Substitutions in a minibinder against a Chloroflexota winged helix-turn-helix protein

The target is a winged helix-turn-helix domain-containing protein from Chloroflexota, possibly just one domain of it: MTTTQTLSRAELLKQLRTTHAESVKRAQELLKEQKKMQQELCAVFREKARTVPEAAESTGIPANKVLWFVAAMKKYGVVVEAGMCGDYPLYKKAEEEA

The starting design is an 87-residue minibinder: QSLKEIAELAFGKDGLYISAERDENGNIEVYIDIPEKPGYVLSEDQVIEIAIMYLLFRGKNAILVDIEKDGNTYRLIFLDEDYEEEN

Modelled complex:
Amino acid sequence: MTTTQTLSRAELLKQLRTTHAESVKRAQELLKEQKKMQQELCAVFREKARTVPEAAESTGIPANKVLWFVAAMKKYGVVVEAGMCGDYPLYKKAEEEA
Amino acid sequence: QSLKEIAELAFGKDGLYISAERDENGNIEVYIDIPEKPGYVLSEDQVIEIAIMYLLFRGKNAILVDIEKDGNTYRLIFLDEDYEEEN
Repeated sequence: MTTTQTLSRAELLKQLRTTHAESVKRAQELLKEQKKMQQELCAVFREKARTVPEAAESTGIPANKVLWFVAAMKKYGVVVEAGMCGDYPLYKKAEEEA
Repeated sequence: QSLKEIAELAFGKDGLYISAERDENGNIEVYIDIPEKPGYVLSEDQVIEIAIMYLLFRGKNAILVDIEKDGNTYRLIFLDEDYEEEN
């Protein structure tokens, strides 16, 4: 579908924010929360290897959210498994390029 | 089901398939395929959280502007706030 009418980027953003104001606000709040969680979890895993429950206790982030974030961090190479603590994998911040 | 199993369903090798494409207007379209399988009951908010997390790990600050479901696939359209036209 090709439009022959174009809105500027600023006009499009204003229209979309007006039409979906509550959804846009919620998504912006979620993004802000996830940025904070990434910063906190990276700091925790940089300090030493930890399990998901240990990271959740240390940050105050609910364990299910930590589990989701760690799974993504492992998939994208931000953390690596560093052994086991009982039935729980230990995770550690991946080493930065030397 | 353990929390570990749920995370593997979402981000593991056999979990949710997530991909993204940039359209000609600079918007980011994120696709999330939900398996037709008992136990894969994800709310719309959870789908949004997954997409935002996916983009965050790719370094994108993007605003959700639309979400559509087609069968078992969610399509989420994000406006990239940091996208400036390429010269």

The site is mostly helical. The binder's first two helices meet a largely hydrophobic target patch that includes Leu67, Trp68, Phe69, Ala72 and Tyr76. Its second helix also lies along the target's Arg26 to Gln38 stretch, where polar and aliphatic side chains mix, and its strands reach the target's Arg9, Leu13 and Leu16. Every structure and outcome here is a model prediction, and none comes from an experiment. Each design is made from, and compared with, the current lead, which at first is the starting design.

Design 1 is A7L+F11W+F57W. Binder Ala7 rests on target Leu67, Phe11 on target Trp68, Ala71 and Ala72, and Phe57 among target Gln38, Phe69, Ala72, Met73, Tyr76 and Val78. The set is predicted to be neutral, so the starting design stays. The model cannot place this variant with confidence, so contacts do not show whether the larger side chains are harmless or offset one another.

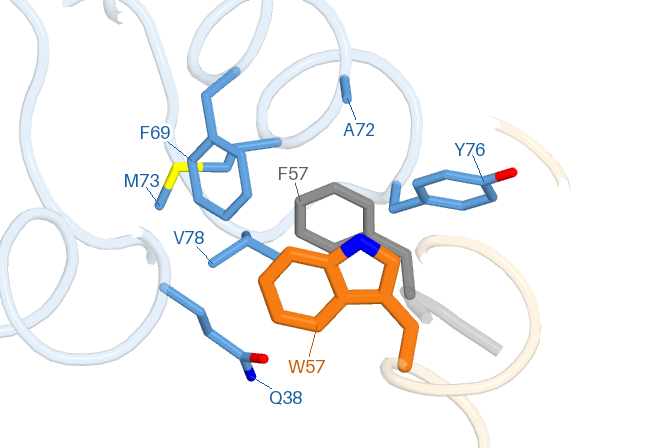
F57W beside target Gln38, Phe69, Ala72, Met73, Tyr76 and Val78, with the old side chain in gray, the new one in orange and target residues in blue. These views use one predicted model apiece and draw its polar contacts as dashes; only those that persist from model to model count as bonds in the text.

Design 2, A10M+N61D, replaces binder Ala10, which touches target Trp68, and the loop residue Asn61, which hydrogen-bonds to target Lys35. The modelled interaction is about the same, and the pair is dropped. Aspartate could pair with the lysine's positive charge, but no reliable pose is available to show it.

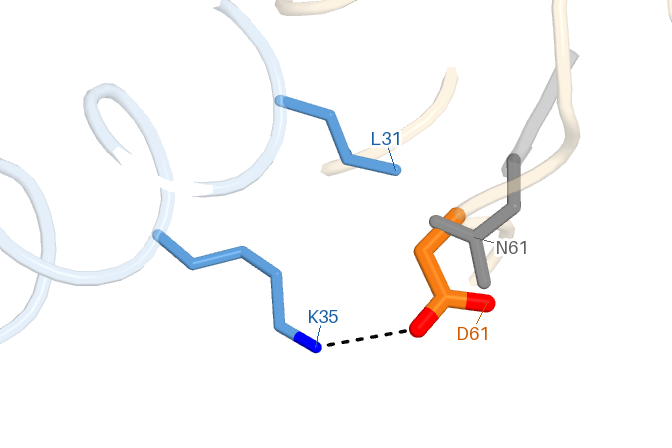
N61D with target Leu31 and Lys35.

In design 3, L42T+I50W+V65W, the outgoing binder residues are Leu42 and Ile50, both against target Trp68, and Val65, against target Leu16. The modelled interaction gets weaker, and the current lead stands. The pose is uncertain. Threonine offers less hydrophobic surface and either tryptophan may crowd its neighbours, but these effects cannot be separated.

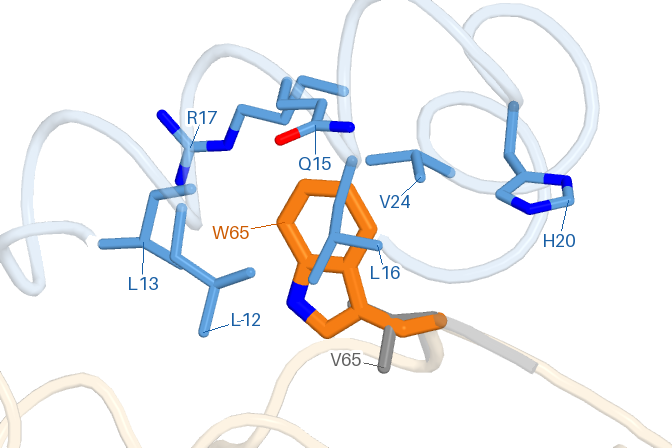
V65W laid onto the earlier design's pose, near target Leu12, Leu13, Leu16, His20 and Val24.

Design 4 is I6T+L42A+L56Q. Binder Ile6 grazes target Trp68, Leu42 packs against it, and Leu56 lies on target Gln34 and Lys35. The combination is predicted to be deleterious and is discarded. Again there is no dependable pose, though each substitution makes an aliphatic residue smaller or more polar, which plausibly costs packing.

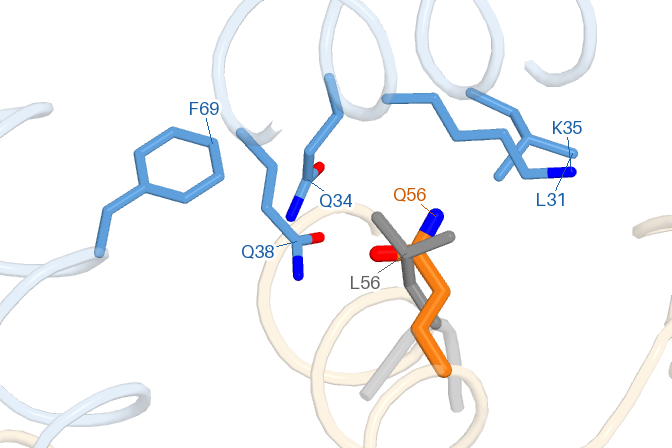
L56Q among target Leu31, Gln34, Lys35, Gln38 and Phe69.

Design 5 combines E49Q+N61D+L79I. Binder Glu49 touches target Leu30 and makes a backbone hydrogen bond to target Gln34, Asn61 bonds to target Lys35, and Leu79 sits on target Leu13. The predicted effect is neutral, and nothing is carried forward. Binder Asp61 forms a salt bridge with Lys35 and touches target Leu31, while Ile79 keeps Leu13. Binder Gln49 keeps Leu30 but loses the hydrogen bond, and some packing on target Trp68, Ala71 and Gln34 disappears. Gains and losses may simply cancel.

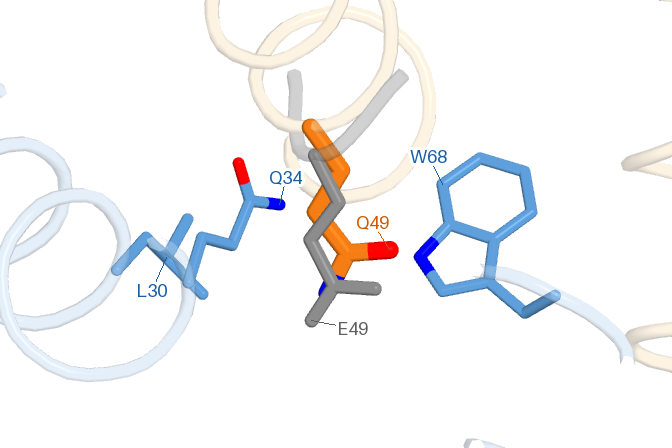
E49Q with target Leu30, Gln34 and Trp68.

Design 6 is F11W+E49Q+I52Q. Binder Phe11 covers target Trp68, Ala71 and Ala72, Glu49 meets target Leu30 and Gln34, and Ile52 packs against target Ala27, Leu31 and Gln34. The modelled interaction gets much stronger, and this becomes the current lead. Binder Trp11 keeps the old contacts and extends to target Lys75 and Tyr76. Binder Gln52 still lies on Ala27 and Leu31, and adds hydrogen bonds to Gln34 and the backbone of Ala27, while Gln49 does what the glutamate did. A broader ring on the hydrophobic patch and an amide beside polar partners are plausible reasons. No substitution can take the credit alone, and both F11W and E49Q have also appeared in neutral sets.

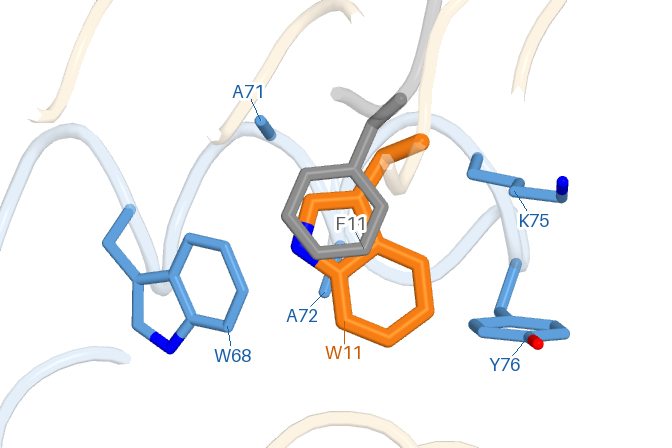
F11W against target Trp68, Ala71, Ala72, Lys75 and Tyr76.

Design 7, L56S+N87L, alters binder Leu56, which now spans target Gln34, Lys35 and Gln38, and the terminal Asn87, which has no stable contact. The pair is predicted to be deleterious and is not kept. Binder Ser56 only brushes Gln34 and Gln38, Leu87 finds no steady partner, and the hydrogen bonds from binder residues 49 and 52 to target Gln34 and Ala27 are lost. Leucine at 56 probably covers the aliphatic parts of the target's polar side chains and steadies the nearby bonds, which would also fit the result with glutamine in design 4.

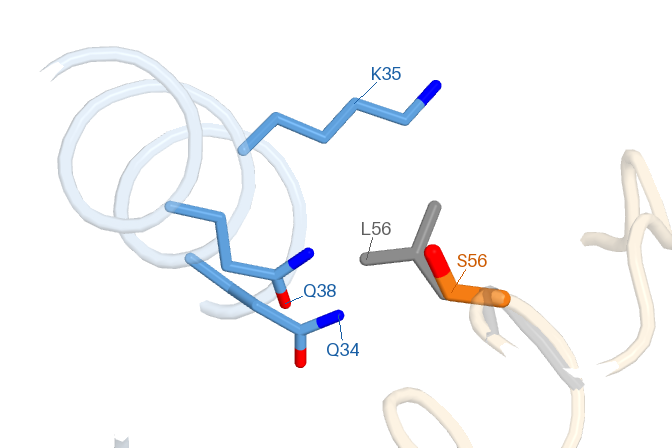
L56S with target Gln34, Lys35 and Gln38.

Design 8 is the single substitution A7V, at a binder alanine that touches target Trp68 in the current lead. It is predicted to be beneficial and is carried forward. Binder Val7 stays on Trp68, Leu3 gains target Leu67, and Trp11 hydrogen-bonds to the backbone of Trp68, although a few contacts go, including binder Met53 on Trp68. A little more hydrophobic bulk seems to seat the first helix better. Leucine here was part of a neutral set in design 1, so further bulk need not help.

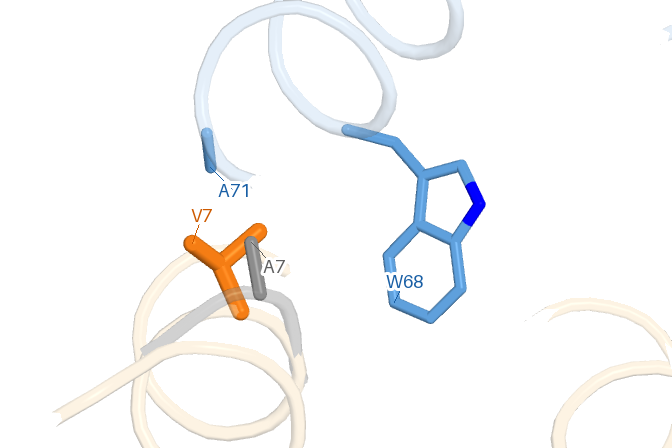
A7V beside target Trp68 and Ala71.

Design 9 is Q46A+Q52S+D66S. Binder Gln46 is just within reach of target Trp68. Binder Gln52 bonds to target Ala27 and Gln34 and packs on Leu31, while Asp66 touches target Leu16 and hydrogen-bonds to His20. The modelled interaction gets much weaker, and the current lead is unchanged. The pose is too uncertain to read, but the serines may be too short to preserve the hydrogen bonds of the residues they replace.

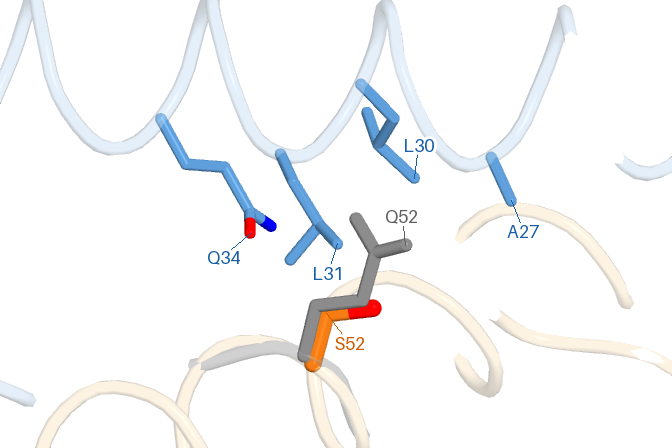
Q52S near target Ala27, Leu30, Leu31 and Gln34.

Design 10, Q46Y+E86L, replaces binder Gln46, at the fringe of target Trp68, and Glu86, which has no lasting contact. The modelled interaction gets stronger, making this the current lead. Binder Tyr46 packs against Trp68 and Met53 regains that residue, while Trp11 loses its hydrogen bond to the Trp68 backbone. Binder Leu86 stays out of steady contact. An aromatic ring against the target's indole is the likelier explanation, though the substitutions are not tested apart.

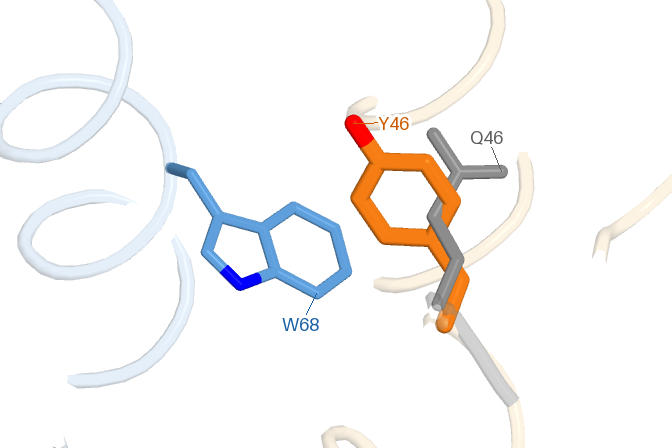
Q46Y with target Trp68.

Design 11 is V65I, at a binder strand residue resting on target Leu16. The substitution is predicted to be neutral and is left out. Binder Ile65 keeps Leu16 and also reaches target Leu13, so the extra carbon seems to fit without adding much.

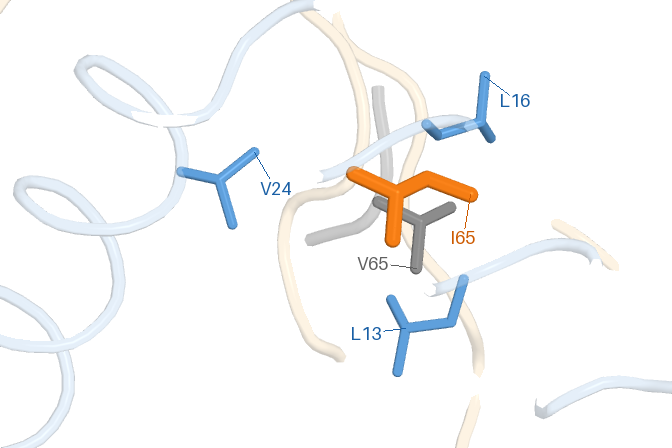
V65I with target Leu13, Leu16 and Val24.

Design 12, A10P+I50F, changes binder Ala10 and Ile50, both packed against target Trp68. The pair is predicted to be strongly deleterious, and the current lead holds. Binder Phe50 still meets Trp68, but Pro10 has no steady contact, Leu3 leaves target Asn64 and Leu67, and Trp11 leaves target Ala71. Proline lacks the backbone hydrogen that a helix needs and may distort the first helix, which would explain why methionine here was tolerated in design 2. Crowding by phenylalanine could also contribute.

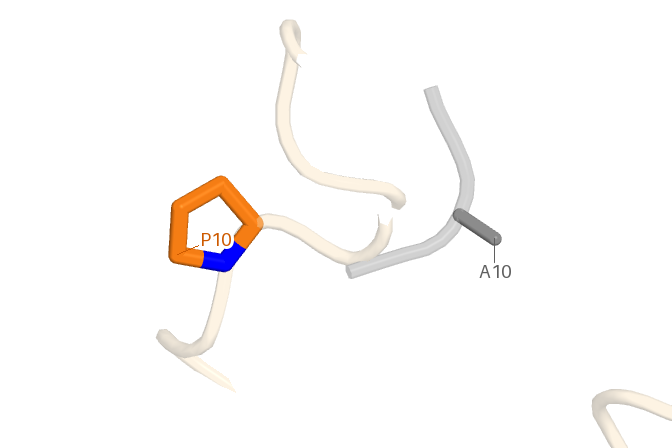
A10P with the old binder laid onto the new pose, where no target residue is near enough to draw.

Design 13 is L64I+L79I. Binder Leu64 packs on target Ala27, and Leu79 now only skims target Arg9 and Leu12. The modelled interaction becomes far weaker, so neither is kept. Binder Ile64 trades the Ala27 packing for a backbone hydrogen bond to target Gln28, which binder Ile63 also touches. Binder Ile79 lies on Arg9, and Ile48 loses target Leu30. Since L79I was tolerated in design 5, albeit in another background, suspicion falls on position 64, where branching nearer the backbone may shift the strand.

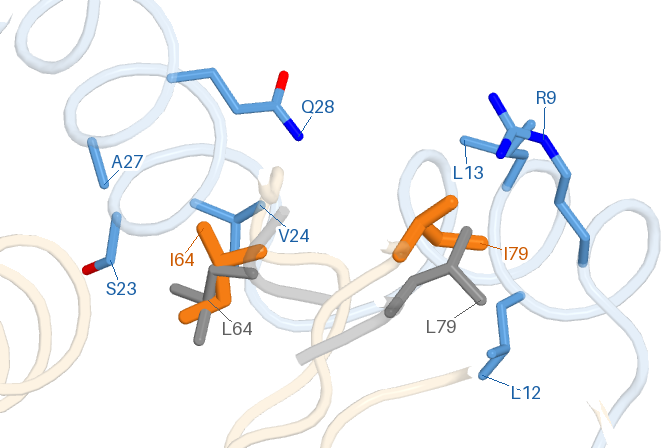
L64I and L79I with target Arg9, Leu12, Leu13, Ser23, Val24, Ala27 and Gln28.

Design 14 combines M53L+N61D+V65I. Binder Met53 sits among target Trp68, Phe69 and Ala72, Asn61 makes only light contact with target Lys35, and Val65 rests on target Leu16. The modelled interaction is essentially unchanged, as is the current lead. Binder Leu53 keeps Phe69 and gains target Gln34 but gives up Trp68 and Ala72. Binder Asp61 forms a salt bridge with Lys35, and Ile65 merely brushes target Val24. The bridge may offset lost packing, or may be worth little if exposed to water.

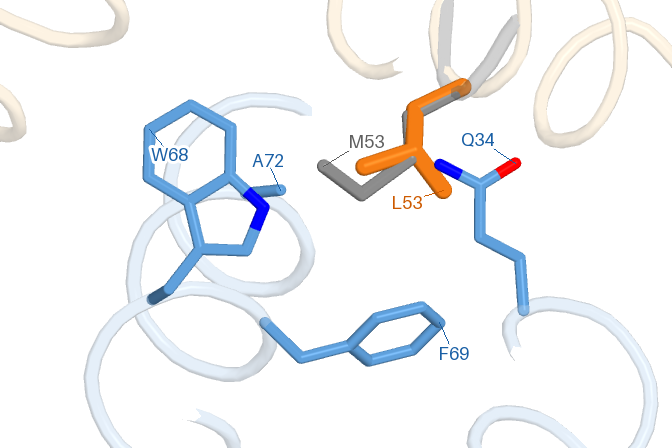
M53L with target Gln34, Trp68, Phe69 and Ala72.

Design 15 is L3Y+I50N+I67N. Binder Leu3 lies on target Asn64 and Leu67, Ile50 on target Trp68, and Ile67 at the edge of target His20 and Ser23. The set is predicted to be highly deleterious and is rejected. With no trustworthy pose the cause is open. The asparagines may weaken packing at the interface or within the binder, and tyrosine may be too large for position 3.

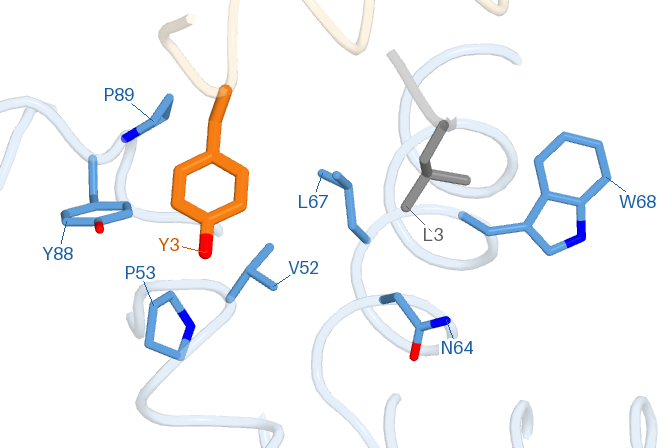
L3Y laid onto the earlier design's pose, near target Pro53, Asn64, Leu67, Trp68 and Tyr88.

Design 16 is E24L, at a binder loop residue with no persistent target contact. The predicted effect is neutral, and the current lead remains. Binder Leu24 makes no steady contact either, which probably explains the result.

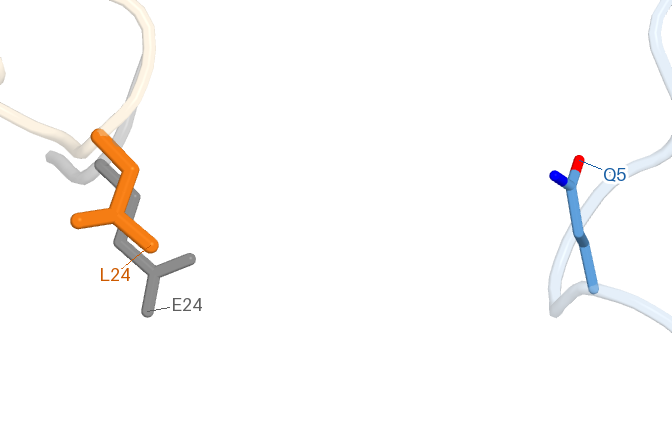
E24L with target Gln5.

The best overall is design 10, which carries A7V+F11W+Q46Y+E49Q+I52Q+E86L. Its modelled interaction is much stronger than that of the starting design, and its interface is predicted with confidence.

Its sequence is: QSLKEIVELAWGKDGLYISAERDENGNIEVYIDIPEKPGYVLSEDYVIQIAQMYLLFRGKNAILVDIEKDGNTYRLIFLDEDYEELN

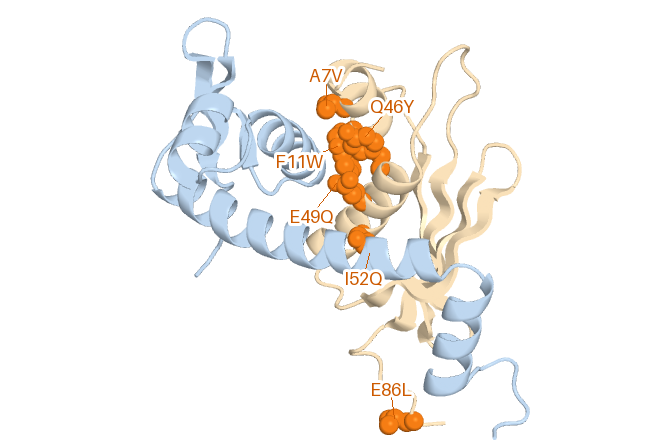
The whole final complex, with the target in pale blue, the binder in pale orange and side chains that differ from the start as orange spheres.

The predictions favor a hydrophobic enclosure around target Trp68, made of binder Ile6, Val7, Ala10, Trp11, Tyr46, Ile50 and Met53. Binder Trp11 and Phe57 extend this cover to target Ala72 and Tyr76, and Leu3 holds its edge at target Leu67. Valine at 7 is the only gain isolated by a single substitution. Along the target's Ala27 to Gln38 stretch, the predictions favor packing combined with hydrogen bonding, with glutamines at binder positions 49 and 52 and leucines at 56 and 64. Binder Asp45 pairs with target Arg26, and Asp66 bonds to target His20.

The changes to avoid are inferred from combined substitutions. The modelled interaction is weaker in designs with proline at binder position 10, an aromatic residue or asparagine at 50, serine at 52 and 66, serine or glutamine at 56, a smaller residue at 42, or isoleucine at 64. Aspartate at 61, isoleucine at 65 and leucine at 24 bring no predicted gain in the designs that carry them.